# Fitting an antibody to an acyltransferase surface

A tryptophan flanked by arginines on a short strand was the landmark of this site on an acyltransferase from Actinomycetes. An antibody Fv was modelled against that strand and the largely nonpolar surface beside it.

Target sequence: MFCTCSHAIGSESQRAGPATVQSIVVGDGAWVGARSILMPGSVVGTGTIVAAGSVVTGVCSANSLYAGVPARWVRDL

Starting antibody: VH: EVKLEESGGGLVQPGGSMKLSCVASGFTFSKLKMNWVRQSPEKGLEWVAEIAPKKRNYGTHYAESVKGRFTISRDDSKSSVYLQMNNLRPEDTGIYYCTRETRIGFDYWGQGTLVTVSA VL: DIVLTQSPASLAVSLGQRATISCRASESLTAGGRSFLNWFQQKPGQPPKLLIYSGSKLASGVPARFSGSGSGTDFSLNIHPMEEDDIAMYFCQQDYQIPRTFGGGTKLEIK

Every structure and outcome here was computed, with each verdict resting on the scoring of a predicted interface and not on an experiment. Each step made one or two swaps in the reference, meaning the best design up to then. Numbering is sequential along each chain. Antibody residues carry VH or VL, and unlabelled residues belong to the target.

## The VL loops along Ile49, Ala51 and Ala52

The first step changed VL glycine 32 to arginine and VL tyrosine 96 to phenylalanine. The glycine had grazed Trp31 and Ile49, while the tyrosine lay against Ala51 and Leu65 and hydrogen-bonded to the Ala52 backbone. Predicted affinity was about the same, and the reference stayed. The arginine met Trp31 and Ile49 and bonded to the backbones of Gly29 and Gly47, while the phenylalanine kept only the nonpolar contacts. The extra contacts brought no evident benefit.

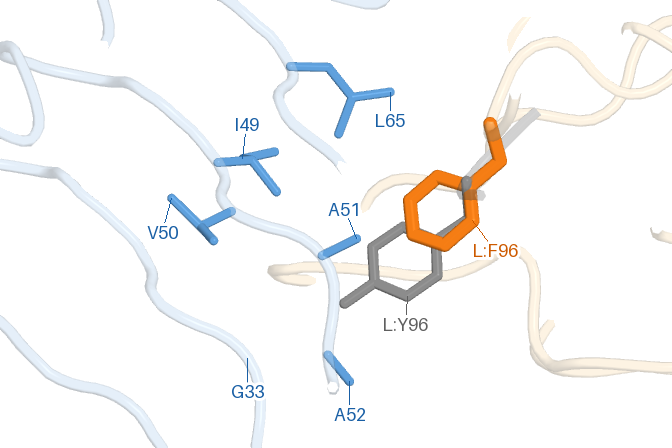
VL tyrosine 96 (gray) to phenylalanine (orange), with target residues including Ala51, Ala52 and Leu65 in blue. Here and below, any dashes link polar atoms that lie close in one sampled model; the text goes by what most predictions agree on, which may be fewer bonds.

Next, VL tyrosine 96 to phenylalanine was tried alone, removing the hydroxyl from the ring beside Ala51, Ala52 and Leu65. It finished level with the reference and was set aside. The ring contacts survived, but both this residue and VL Gln97 lost their bonds to Ala52, which suggests those bonds were dispensable here.

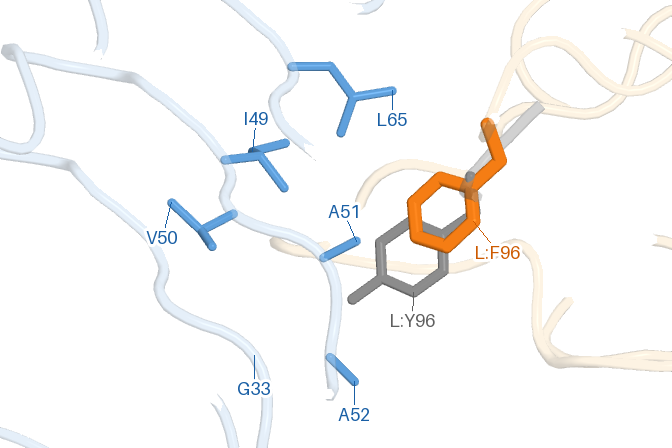
VL tyrosine 96 to phenylalanine, beside Ala51, Ala52 and Leu65.

Swapping VL glutamine 97 to asparagine shortened a side chain that touched Ala51 and bonded to the Ala52 backbone. The prediction hardly moved, so the glutamine remained. Asparagine made the same contacts, and apparently either amide could reach.

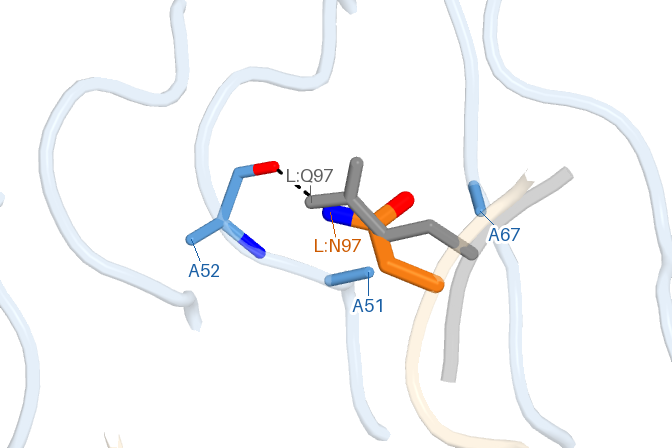
VL glutamine 97 to asparagine, near Ala51, Ala52 and Ala67.

VL arginine 34 to valine replaced a residue that rested on Leu77, close to the like charge of Arg75. The designs were comparable by the score, and the swap was dropped. Valine touched Ile49 instead, so relief from repulsion may have offset the lost Leu77 contact.

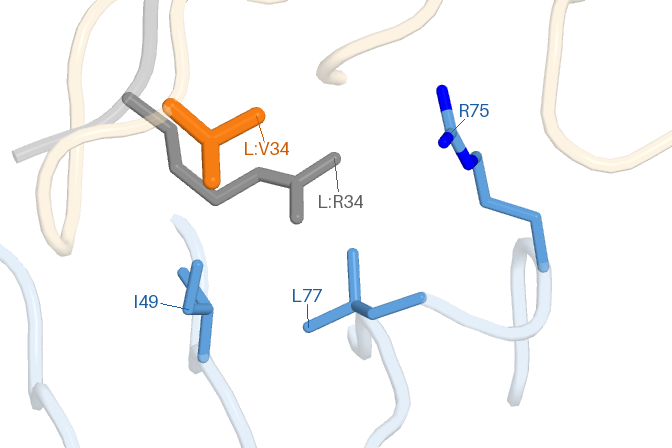
VL arginine 34 to valine, with Ile49, Arg75 and Leu77.

## The strand from Arg72 to Asp76

VH lysine 33 to arginine came together with VH glutamate 101 to aspartate. The lysine had leaned on Trp73 and bonded to the Val74 backbone, and the glutamate only skimmed Arg75. Predicted binding was essentially unchanged, and neither swap was kept. Arginine reproduced the lysine's contacts, while aspartate made no lasting ones, probably giving up little in this design.

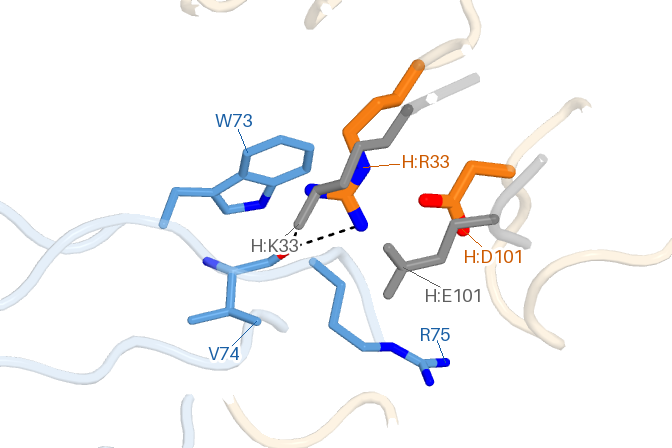
VH lysine 33 to arginine and VH glutamate 101 to aspartate, along Trp73, Val74 and Arg75.

The next step paired VH arginine 56 to histidine with VL isoleucine 98 to proline. The arginine had touched Trp73, hydrogen-bonded to Ser61 and Ser64, and formed a salt bridge with Asp76; the isoleucine sat against Val74. Predicted affinity increased greatly, and this became the reference.

Histidine retained only the Trp73 contact, while proline fitted against Ala67, Arg72 and Val74. Arg72 also gained a salt bridge with VH Glu50 and a hydrogen bond with VH His61, although it now lay near the positive VH Lys33. A better hold on Arg72 plausibly outweighed the lost polar bonds, but this step could not divide the credit between the swaps.

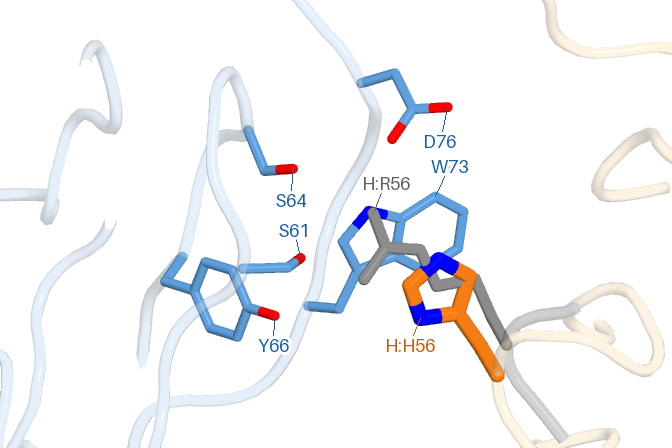
VH arginine 56 to histidine, among Ser61, Ser64, Trp73 and Asp76.

VL aspartate 95 to leucine put a nonpolar residue in place of a salt-bridge partner of Arg75. The variant came out ahead in the prediction and was carried forward. Leucine only brushed Leu65 and Arg75, but VH Glu101 now formed a salt bridge with Arg75. The target's charge had changed partners, perhaps to a better-placed one.

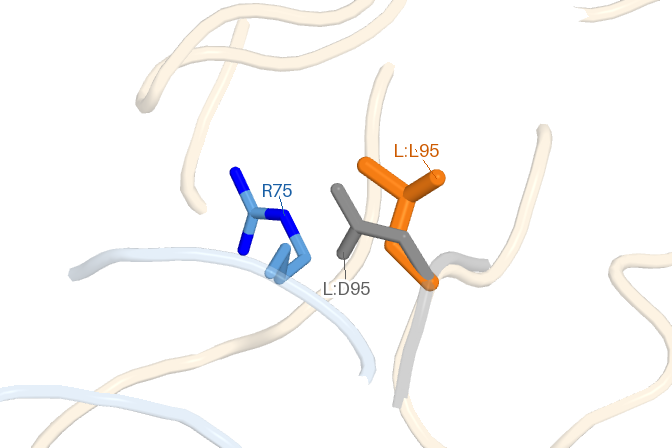
VL aspartate 95 to leucine, next to Arg75.

## The Ile49, Leu65 and Leu77 patch and its rim

VL arginine 34 to aspartate reversed the charge of a residue that by now lay across Ile49 and Leu77. This was predicted to weaken binding and was discarded. Aspartate found no stable contact. Despite the positive Arg75 nearby, the position seemed to need a side chain with hydrocarbon to offer.

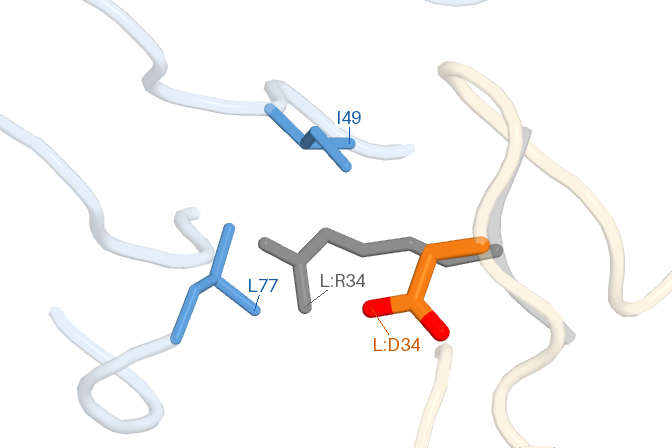
VL arginine 34 to aspartate, by Ile49 and Leu77.

With VL tyrosine 96 to alanine, a methyl group replaced the side chain that covered Ala51 and Leu65 and bonded to Ala52. The result was far inferior by the score, so tyrosine stayed. Alanine scarcely reached Ala51 or Leu65, VL Phe36 lost Leu65, and VL Gln97 lost its bond to Ala52. Since phenylalanine had been tolerated earlier, the ring was probably what mattered.

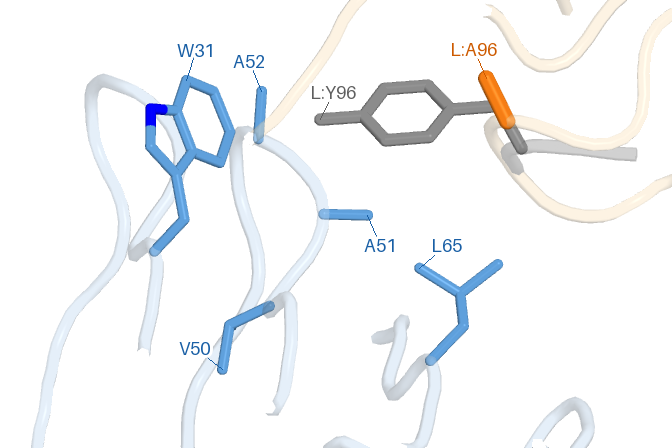
VL tyrosine 96 to alanine, with Trp31, Ala51, Ala52 and Leu65.

VL arginine 34 to glycine removed the side chain spanning Ile49 and Leu77. Predicted affinity decreased, and the reference held. Glycine had no persistent contact with the target. Together with the valine and aspartate results, this pointed to nonpolar contact as the position's main job.

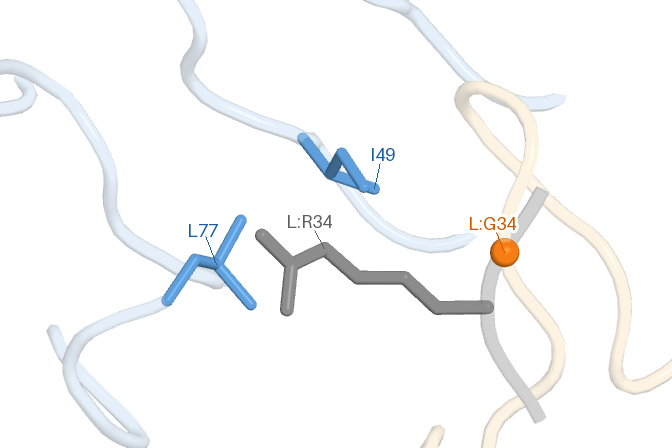
VL arginine 34 to glycine, by Ile49 and Leu77.

VH glycine 105 to asparagine added a side chain where there had been only a glancing contact with Arg75. The design came out behind in the prediction and was not kept. Asparagine hydrogen-bonded to Arg75, but the salt bridge from VH Glu101 disappeared, which was likely a poor trade.

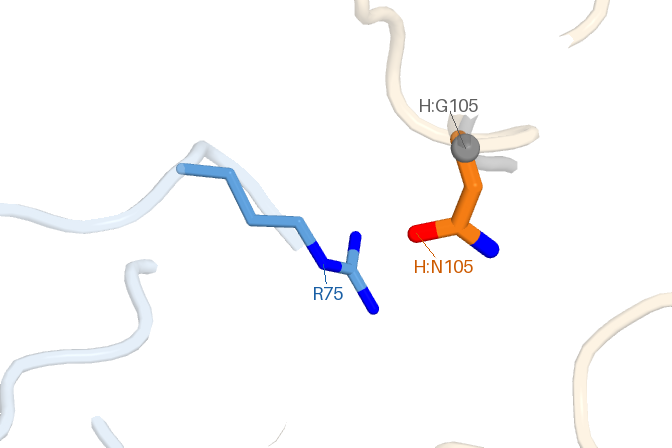
VH glycine 105 to asparagine, next to Arg75.

VL glycine 32 to tyrosine placed a ring at a position just within reach of Trp31 and Ile49. The swap was expected to reduce affinity, and glycine was retained. Tyrosine did settle against Trp31, so the contacts did not explain the decline. Nor was size an obvious cause, given that arginine had been tolerated in the first step.

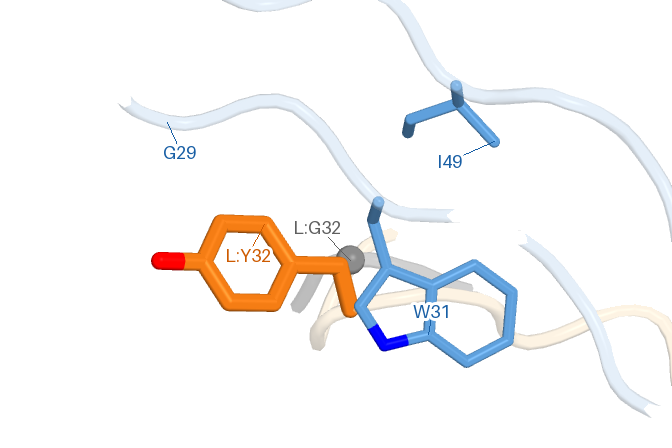
VL glycine 32 to tyrosine, near Gly29, Trp31 and Ile49.

VL glutamine 97 to glycine altered a residue bonded to the Ala52 backbone. It proved inferior by the score and was rejected. Glycine made no lasting contact, and neighbouring VL Pro98 lost Val74. Because the Ala52 bond had vanished earlier without penalty, a looser loop may have contributed.

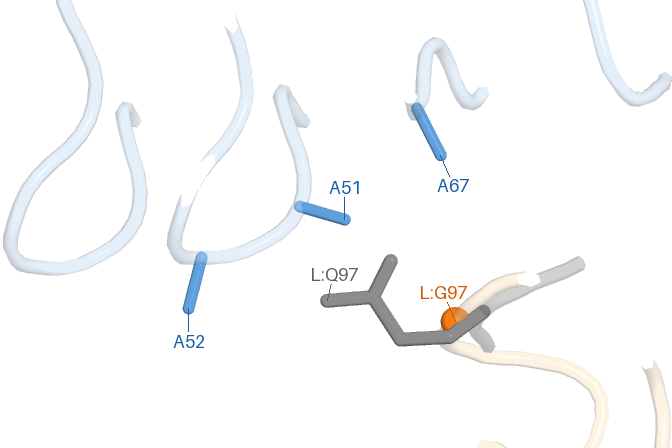
VL glutamine 97 to glycine, near Ala51, Ala52 and Ala67.

VL phenylalanine 36 to tyrosine added a hydroxyl to a ring nestled among Ile49, Leu65 and Leu77. Predicted affinity decreased sharply, and phenylalanine stayed. The variant could not be placed reliably on the target, leaving its contacts unknown. One plausible cause is the cost of burying a polar group among nonpolar side chains.

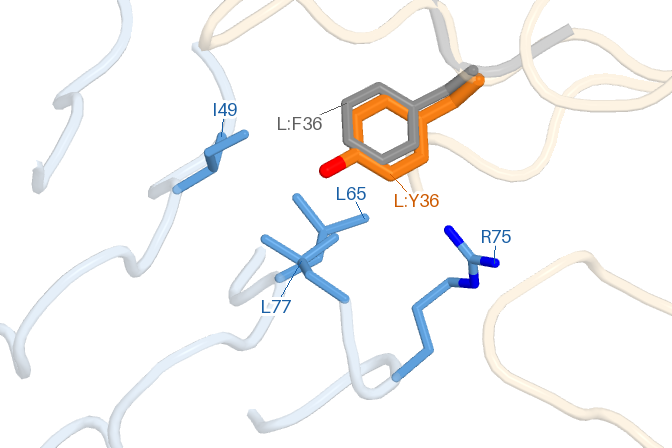
VL phenylalanine 36 to tyrosine, overlaid on the reference pose with Ile49, Leu65, Arg75 and Leu77.

## Around Trp73 and Val74

VH alanine 52 to phenylalanine was combined with VH histidine 56 to tryptophan. Both old residues touched Trp73, and in this reference the histidine also hydrogen-bonded to it. The pair fell far behind in the prediction and was abandoned. No trustworthy binding geometry emerged. The larger rings may have crowded Trp73, though neither could be blamed individually.

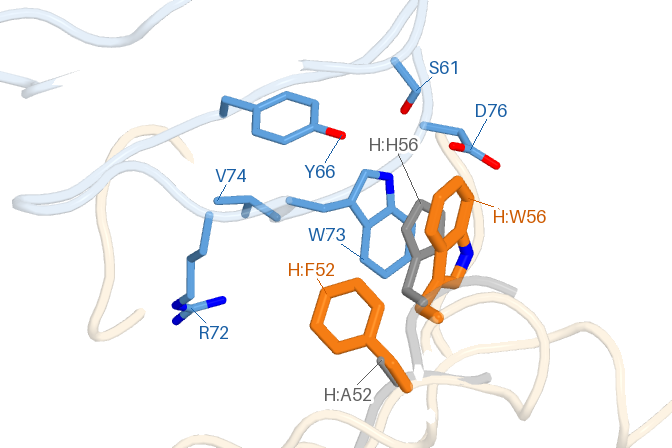
VH alanine 52 to phenylalanine and VH histidine 56 to tryptophan, overlaid on the reference pose around Arg72, Trp73 and Asp76.

VL arginine 100 to tryptophan replaced a positive residue lying close to the equally positive Arg75. This was predicted to strengthen binding, and the variant became the reference. Tryptophan took over the Val74 contact from VL Pro98. VL Leu95 now lay against Arg75 and bonded to it through its own backbone, while VH Arg103 lost such a bond. Exchanging repulsion for nonpolar contact probably helped, even though VH Lys33 was now near Arg75 instead of Arg72.

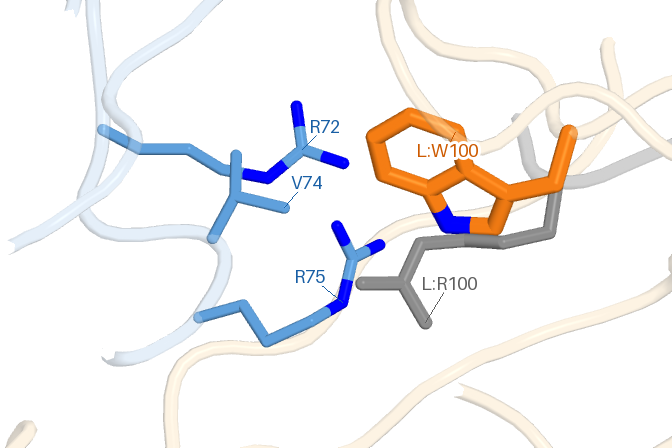
VL arginine 100 to tryptophan, with Arg72, Val74 and Arg75.

VL glutamine 97 to glutamate was tried alongside VL proline 98 to isoleucine. The glutamine had bonded to the Ala52 backbone, and the proline rested on Ala67 and Arg72. Together they were expected to reduce affinity, so neither was adopted. Both new residues lacked steady contacts, and Arg72 lost its links to VH Glu50 and VH His61. This fitted the idea that proline helped position Arg72, although the glutamate could have shared the blame.

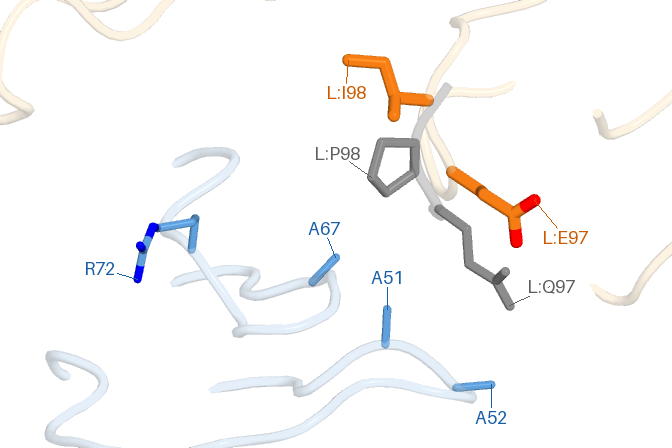
VL glutamine 97 to glutamate and VL proline 98 to isoleucine, beside Ala51, Ala52, Ala67 and Arg72.

Another step changed VH lysine 33 to tyrosine and VL tryptophan 100 to tyrosine. The lysine had touched Trp73 and bonded to the Val74 backbone near Arg75, while the tryptophan lay against Val74. The variant was markedly inferior by the score, and the reference stood. The tyrosines kept the nonpolar contacts, but the backbone bond was gone, VH Pro53 left Trp73, and VL Pro98 left Ala67 and Arg72. The fit along the strand seemed disturbed, by either swap or both.

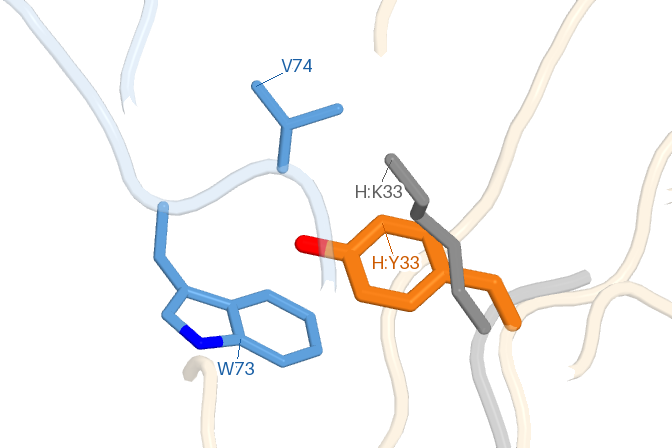
VH lysine 33 to tyrosine, beside Trp73 and Val74.

## The whole interface

The best design carried VH arginine 56 to histidine, VL aspartate 95 to leucine, VL isoleucine 98 to proline and VL arginine 100 to tryptophan. Its interface was modelled with confidence, and its predicted affinity was far above that of the starting antibody.

Final antibody: VH: EVKLEESGGGLVQPGGSMKLSCVASGFTFSKLKMNWVRQSPEKGLEWVAEIAPKKHNYGTHYAESVKGRFTISRDDSKSSVYLQMNNLRPEDTGIYYCTRETRIGFDYWGQGTLVTVSA VL: DIVLTQSPASLAVSLGQRATISCRASESLTAGGRSFLNWFQQKPGQPPKLLIYSGSKLASGVPARFSGSGSGTDFSLNIHPMEEDDIAMYFCQQLYQPPWTFGGGTKLEIK

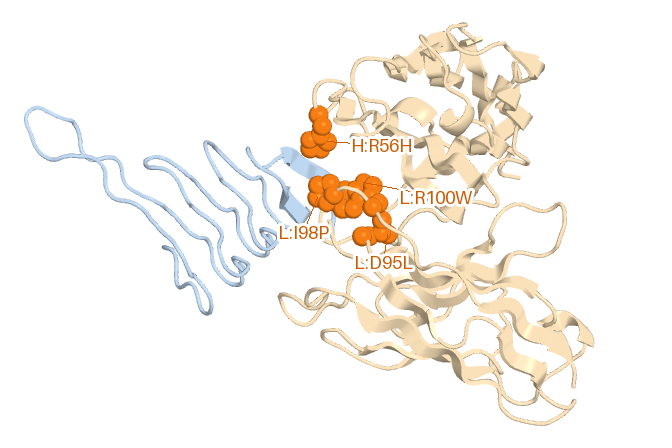
The final complex, with the target pale blue, the antibody pale orange and the side chains that differ from the start as orange spheres.

On the nonpolar patch, the predictions favored phenylalanine at VL 36 against Ile49, Leu65 and Leu77, an aromatic ring at VL 96 over Ala51 and Leu65, and a side chain with some hydrocarbon at VL 34. An amide suited VL 97 beside Ala52.

Along the strand, they favored VH Ala52, VH Pro53 and VH His56 around Trp73, with lysine or arginine at VH 33 reaching the Val74 backbone. The preferred arrangement had proline at VL 98 against Arg72, leucine at VL 95 against Arg75 and tryptophan at VL 100 against Val74, while VH Glu50 and VH Glu101 supplied the countercharges for Arg72 and Arg75.

They disfavored tyrosine at VL 36 or VL 32, aspartate at VL 34, stripping the side chain from VL 34, VL 96 or VL 97, and an asparagine at VH 105 that competed for Arg75. The paired swaps that brought larger rings up to Trp73 also fared poorly, as did glutamate at VL 97 combined with isoleucine at VL 98.